Side-chain replacements in a minibinder against a SUKH-4 family immunity protein

The target is a SUKH-4 family immunity protein from Micromonospora.

Target sequence: MIEDLVHGVSFRTTPMMYRLAYFDDEDEAFHHAWDYGALPDTGEVREWGRQNRFVNSTVNHWLCSLHLVGTWLTHSTVIDRWDEDAEAEDQALAEIDDLLDRIGAIDPAAIGDGAHETQFWPAALGRWLY

Starting binder sequence: RRLTREELLELYFQLFVGAVAVKGSNFSSNLSEDSEEFASFFEDEEEQEQFLEVMEAISKVDFSSSEGMEKWMEVLLDFYSSFLNR

Predicted complex (target, then binder):
Amino acid sequence: MIEDLVHGVSFRTTPMMYRLAYFDDEDEAFHHAWDYGALPDTGEVREWGRQNRFVNSTVNHWLCSLHLVGTWLTHSTVIDRWDEDAEAEDQALAEIDDLLDRIGAIDPAAIGDGAHETQFWPAALGRWLY
Amino acid sequence: RRLTREELLELYFQLFVGAVAVKGSNFSSNLSEDSEEFASFFEDEEEQEQFLEVMEAISKVDFSSSEGMEKWMEVLLDFYSSFLNR
């Protein structure tokens, strides 16, 4: 397995928090910018680091949301082509809007008002193509 | 730079592994009660079954070993591809 993939996953020893380090380039200065975890009393999942965002109301909601996105990433026919023409781009954006709608149906709090500075899913899915 | 499809898959599967680890370490694994809640989120019973199989498979990976750390991405890709190729 690529060493960079291994370094991208981090398991905390705290009883109520799993930390995942995200690394999107090889510059070590940007290696460890974000953490994710569940609050012990509510089960609420949040992102910490440079941004502090709400992710999902519970770990179960988070797992369902990740399943939707993972399924999409595995089998979308346009995500590899989205920059080839405007039609492919439009379809990719429509598929992302559908994902956000489905996540909102699972967990309305995950979408909230859609603000990228407070809501993880709108920010993450809005960023993936750009 | 834009992330490739493979880089996006690696990112989201890292998050999925983290979520499973949190559930396995800090919460009761009462998946039968959770599967009724999951069914309300997924209309397809086969999709619900695949999801629960993926959760169980990745929860058994030993993340403290180099073999476990090398295998989790393959486990996720195999299950998600198998689900949609059926």

All structures and binding changes here are computed predictions, not measurements.

1. If the binder is changed from E to F at position 37, it is predicted to bind less strongly, though with some doubt. E37, in helix 2, has no steady target contact, so lost contacts do not explain why the candidate cannot be placed reliably. The starting sequence remains the working design.

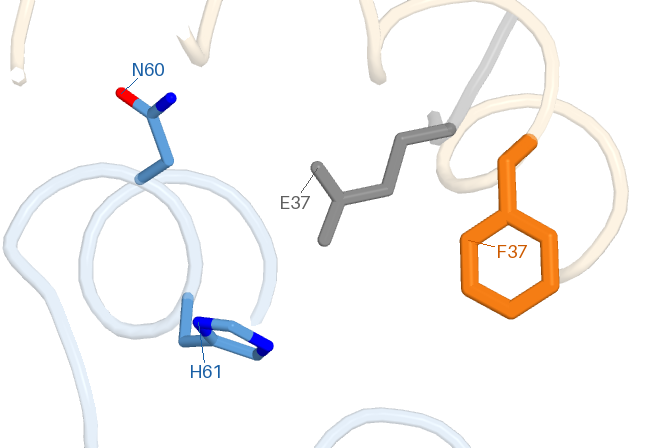
E to F at position 37 near target N60 and H61, with the old side chain gray, the new one orange and target residues blue. In every panel, a dashed line is a polar contact in that particular model; some don't hold up in repeat predictions, and the text doesn't count them.

2. With F to N at position 41, the modelled complex is less tight than the working design's. F41, in helix 2, rests against target I106. A small polar amide probably covers that hydrocarbon poorly, and the candidate's placement is uncertain. F41 stays.

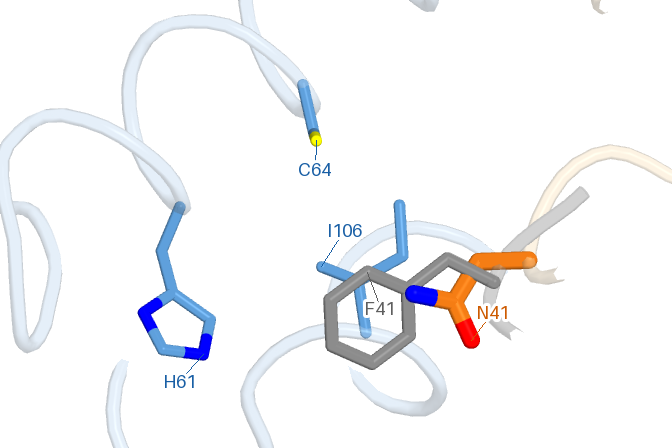
F to N at position 41, beside target H61, C64 and I106.

3. For F to W at position 42 with M to F at position 55, the predicted result is a loss of binding. The binder's loop residue F42 touches target C64, H67 and L68, while its M55, in helix 3, meets target L63. No dependable arrangement emerges. Either larger side chain may crowd the target helix, and neither is kept.

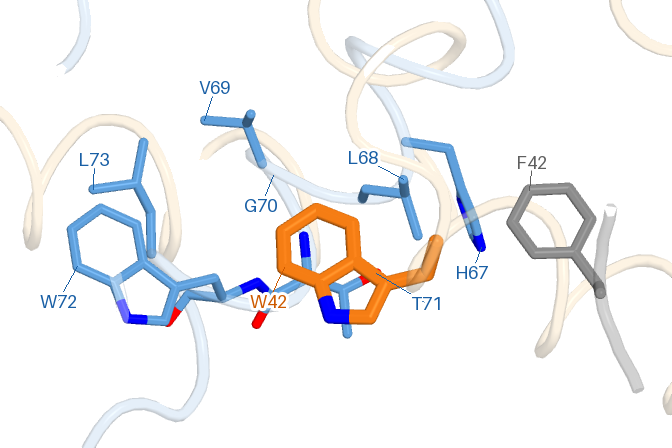
F to W at position 42, overlaid on the earlier pose beside target H67 through L73.

4. Built into the working design, L to K at position 8 and F to Y at position 42 loosen predicted binding. Binder L8, in helix 1, lies against target L73 and W128, unpromising neighbours for a charge. Tyrosine adds a hydroxyl to the ring that meets target C64, H67 and L68. Either could account for the uncertain placement, and both are dropped.

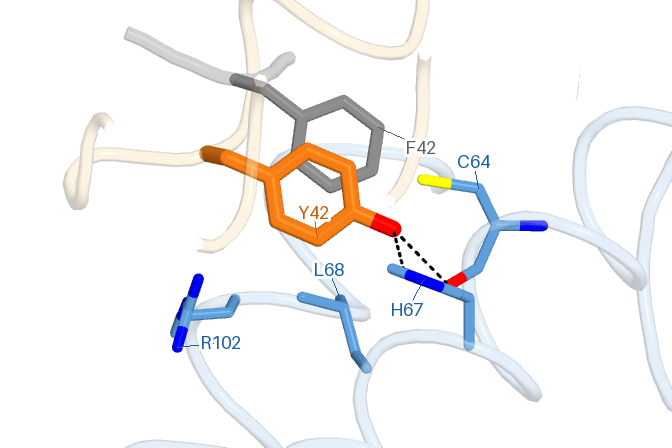
F to Y at position 42, with target C64, H67, L68 and R102.

5. The short version for L to M at position 11 with F to I at position 51: better predicted binding. In helix 1, L11 touches target Y22, whereas M11 has no steady partner. In helix 3, I51 retains the ring's contacts with target C64 and H67 but not L63. Elsewhere, binder E37 gains a hydrogen bond to target N60, and binder L84 meets target G70 and bonds through its backbone to H75. The benefit may come from this resettling, and neither replacement can be credited alone. Both enter the working design.

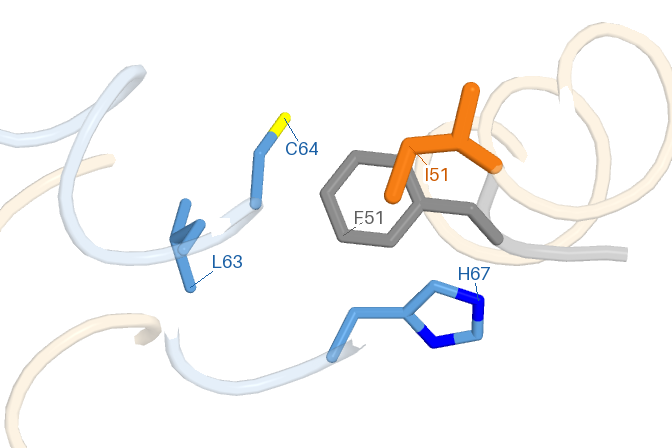
F to I at position 51, against target L63, C64 and H67.

6. R to I at position 5 with M to K at position 69 is expected to be highly detrimental to binding. R5, in helix 1, forms a salt bridge with target D80 and hydrogen bonds to the target backbone at L73 and S76. An isoleucine side chain can do neither, a plausible cause, although changing M69, a helix 4 residue without steady target contact, may also matter. Both are discarded.

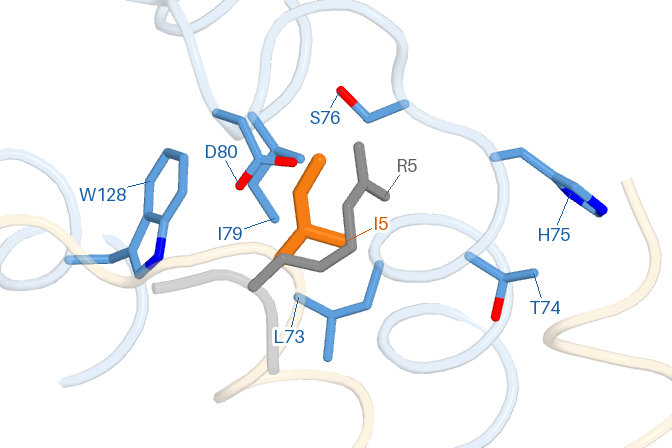
R to I at position 5, overlaid on the earlier pose near target L73, S76, I79 and D80.

7. If the binder takes K to T at position 23 and F to G at position 42, it is predicted to bind far less strongly. K23, in helix 1, hydrogen bonds to target N60 and touches L63, while binder F42 now covers target C64, L68 and I106. Threonine has less reach and glycine no side chain, so both patches probably suffer. Neither is kept.

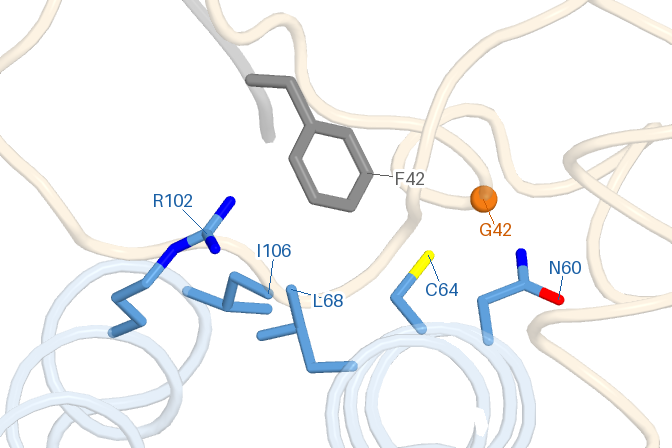
F to G at position 42, overlaid on the earlier pose near target C64, L68 and I106.

8. With K to V at position 23 alone, the computed complex is far less tight, and its geometry is unresolved. Valine cannot reproduce lysine's hydrogen bond to target N60 and may fall short of target L63. This suggests that the position needs length and a polar tip, and K23 stays.

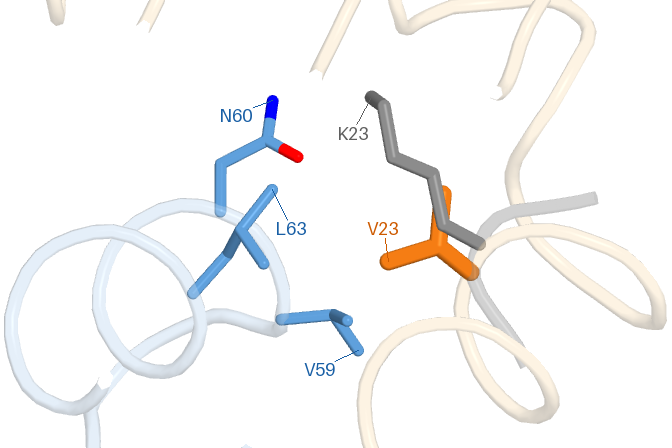
K to V at position 23, beside target V59, N60 and L63.

9. For F to Q at position 38, the result is a large predicted loss of binding. The helix 2 ring lies over target N60 and C64, and with glutamine the binder finds no convincing seat. A flexible amide seems a poor substitute for a broad nonpolar face, so F38 is retained.

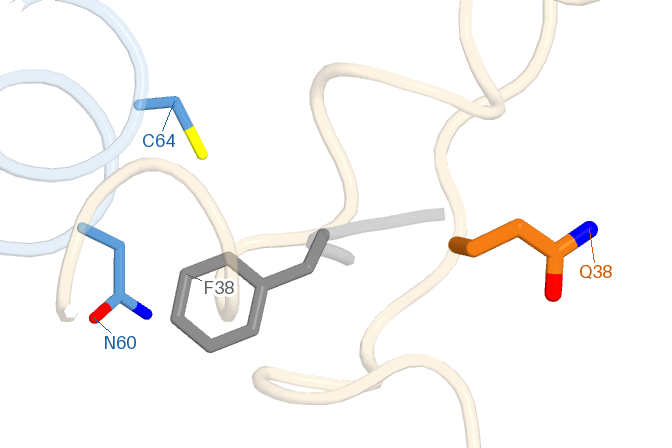
F to Q at position 38, overlaid on the earlier pose by target N60 and C64.

10. Introduced into the working design, D to H at position 34 greatly loosens modelled binding. D34, in helix 2, only grazes target N60 here, though it forms a hydrogen bond to it in the starting design. A bulkier ring may fit badly, but so light a contact hardly explains the size of the loss. D34 stays.

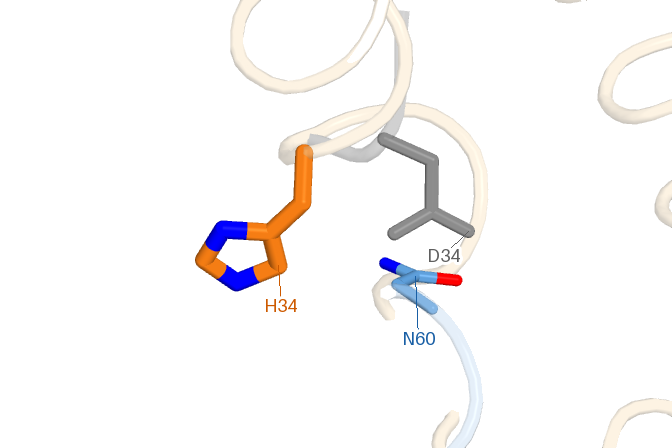
D to H at position 34, next to target N60.

11. In brief, for L to T at position 8 with L to M at position 84: much worse predicted binding. Threonine offers less hydrocarbon to target L73 and W128. Methionine may disturb the fit of helix 4, where L84 meets target G70, T71 and T74. The two effects cannot be separated, and the candidate is set aside.

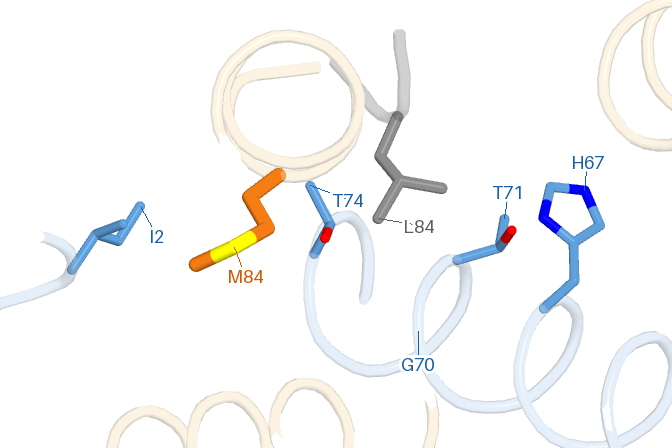
L to M at position 84, overlaid on the earlier pose near target G70, T71 and T74.

12. L to E at position 77 with N to I at position 85 is expected to harm binding severely. Both lie in helix 4, where L77 has no steady target partner and N85 just brushes target T74. The contacts do not explain the result, though a new charge could unsettle the binder's own fold. Neither carries forward.

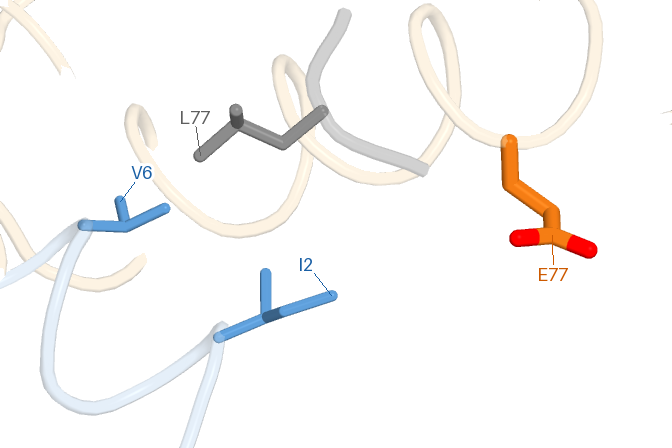
L to E at position 77, overlaid on the earlier pose with target I2 and V6.

13. Given F to L at position 27 and F to N at position 38, the binder is predicted to hold the target far less strongly. Its loop residue F27 touches target A38 and P40, and its F38 covers target N60 and C64. The loss echoes the other amide tried at position 38, although the smaller loop residue may contribute. Both rings stay.

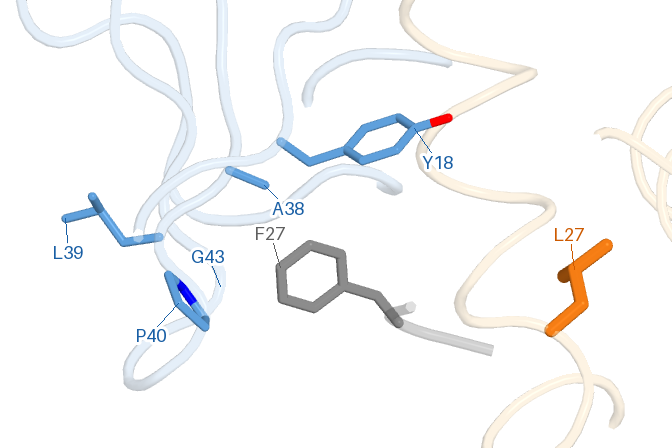
F to L at position 27, overlaid on the earlier pose near target Y18, A38 and P40.

14. The complex carrying E to V at position 6 and F to Y at position 42 is modelled as far less tight. E6, in helix 1, makes no steady target contact. Tyrosine at position 42 again accompanies a loss, perhaps because its hydroxyl is awkward among target C64, L68 and I106, but neither pairing isolates it. The working design is unchanged.

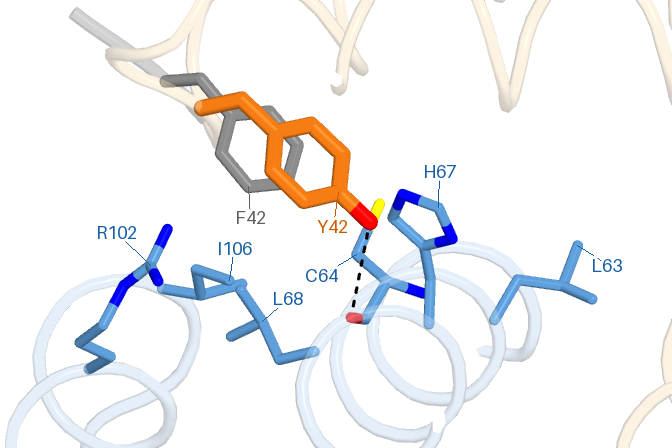
F to Y at position 42, among target C64, H67, L68 and I106.

15. For M to T at position 11 with Y to N at position 12, the computed result is weaker binding. In helix 1, Y12 spans target L66, V69, G70 and L73 and hydrogen bonds to the L66 backbone. Binder N12 reaches only target L66, while binder T11 scarcely meets target F23. Lost aromatic coverage is a plausible cause, and the pair is dropped.

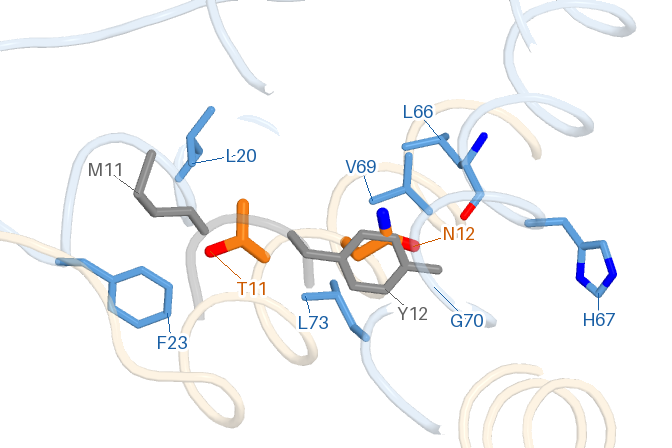
Y to N at position 12 and M to T at position 11, with target F23, L66, V69 and L73.

16. Placed in the working design, A to V at position 19 and S to T at position 81 sharply loosen predicted binding. A19, in helix 1, nestles against target W62 and L63, where a branched side chain may not fit. S81, in helix 4, has no steady target contact, but its replacement could share the blame. Neither is adopted.

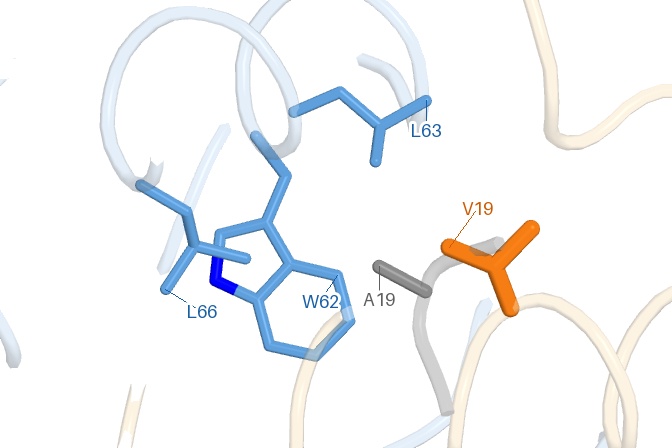
A to V at position 19, overlaid on the earlier pose against target W62, L63 and L66.

17. The short version for V to Y at position 22 with F to L at position 83: far better predicted binding. In helix 1, V22 touches target Y18 and L20, whereas Y22 reaches target A38 and V59. Position 83, in helix 4, trades a faint contact with target H67 for one with H75. The binder shifts, bringing its F16 onto target L66 and H67 and its Y80 onto target G70, while its L84 loses its hold on target G70 and H75. The larger ring may fill the interface better, but the credit belongs to the pair, and both join the working design.

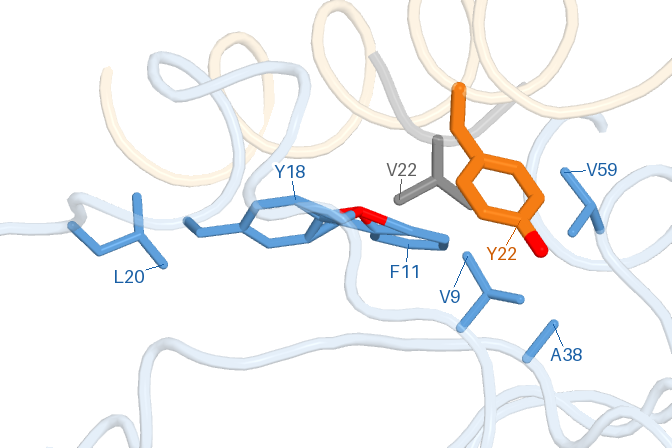
V to Y at position 22, with target Y18, L20, A38 and V59.

18. L to M at position 15 is expected to benefit binding. This helix 1 position keeps target Y36, W62 and L66 as partners and exchanges target L20 for F23. Flexible, unbranched methionine probably suits this aromatic pocket. The binder shifts again: its L3 gains target Y130, its Y12 gains target F120, and its L8 moves from target W128 to L129. M15 is carried forward.

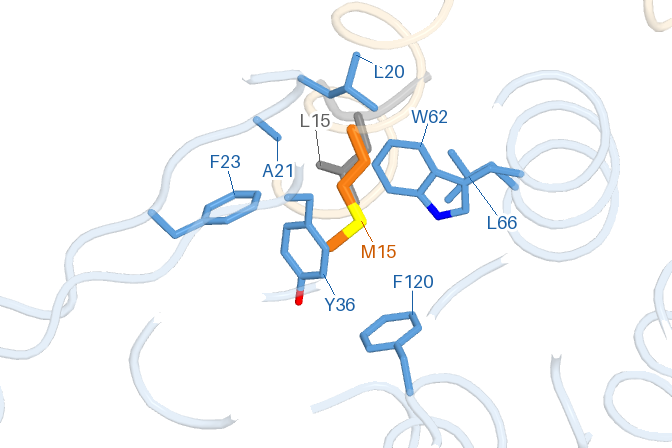
L to M at position 15, among target L20, F23, Y36, W62 and L66.

19. If the binder is changed from D to F at position 34, it is predicted to bind far less strongly. D34 now hydrogen bonds to target N60, whereas the ring simply leans on target N60 and L63. New contacts form with target H67 and W128, but those just gained by binder L3, L8 and Y12 disappear. As with histidine, a ring seems a poor exchange for the small carboxylate. D34 stays.

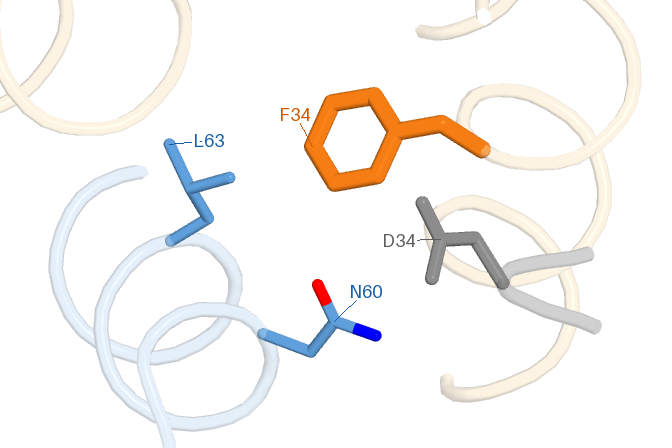
D to F at position 34, beside target N60 and L63.

The best design is candidate 18, with a confidently modelled interface and far better predicted binding than the start. It carries L to M at positions 11 and 15, V to Y at position 22, F to I at position 51 and F to L at position 83.

Final sequence: RRLTREELLEMYFQMFVGAVAYKGSNFSSNLSEDSEEFASFFEDEEEQEQILEVMEAISKVDFSSSEGMEKWMEVLLDFYSSLLNR

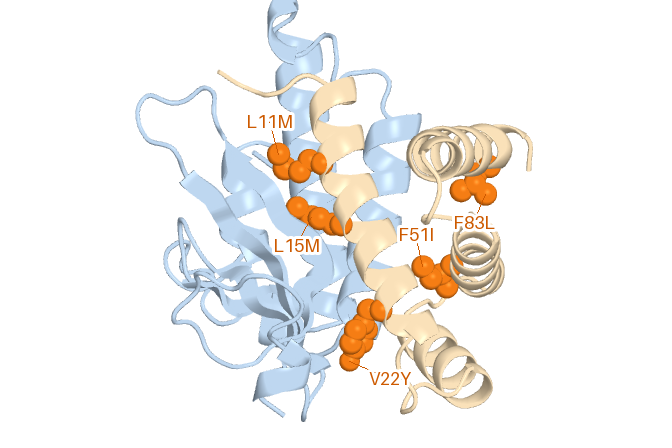
The final complex, with the target pale blue, the binder pale orange and side chains that differ from the start as orange spheres.

The predictions favor a binder that covers the target helix from V59 to L73 with largely nonpolar side chains. On binder helix 1, that means leucine at position 8, a broad aromatic at 12, flexible methionine at 15, probably a small residue at 19, and tyrosine at 22. Further along, they favor phenylalanines at 38, 41 and 42 around target C64 and I106, with isoleucine at 51. The evidence for positions 8, 12, 19, 22, 42 and 51 comes only from paired replacements and is less certain.

The predictions also favor keeping polar anchors: binder R5 at target D80, and binder K23, D34 and probably E37 around target N60. They argue against exchanging those anchors for nonpolar or ring-shaped side chains, putting amides in place of the interface aromatics, or adding bulk or a hydroxyl at binder position 42.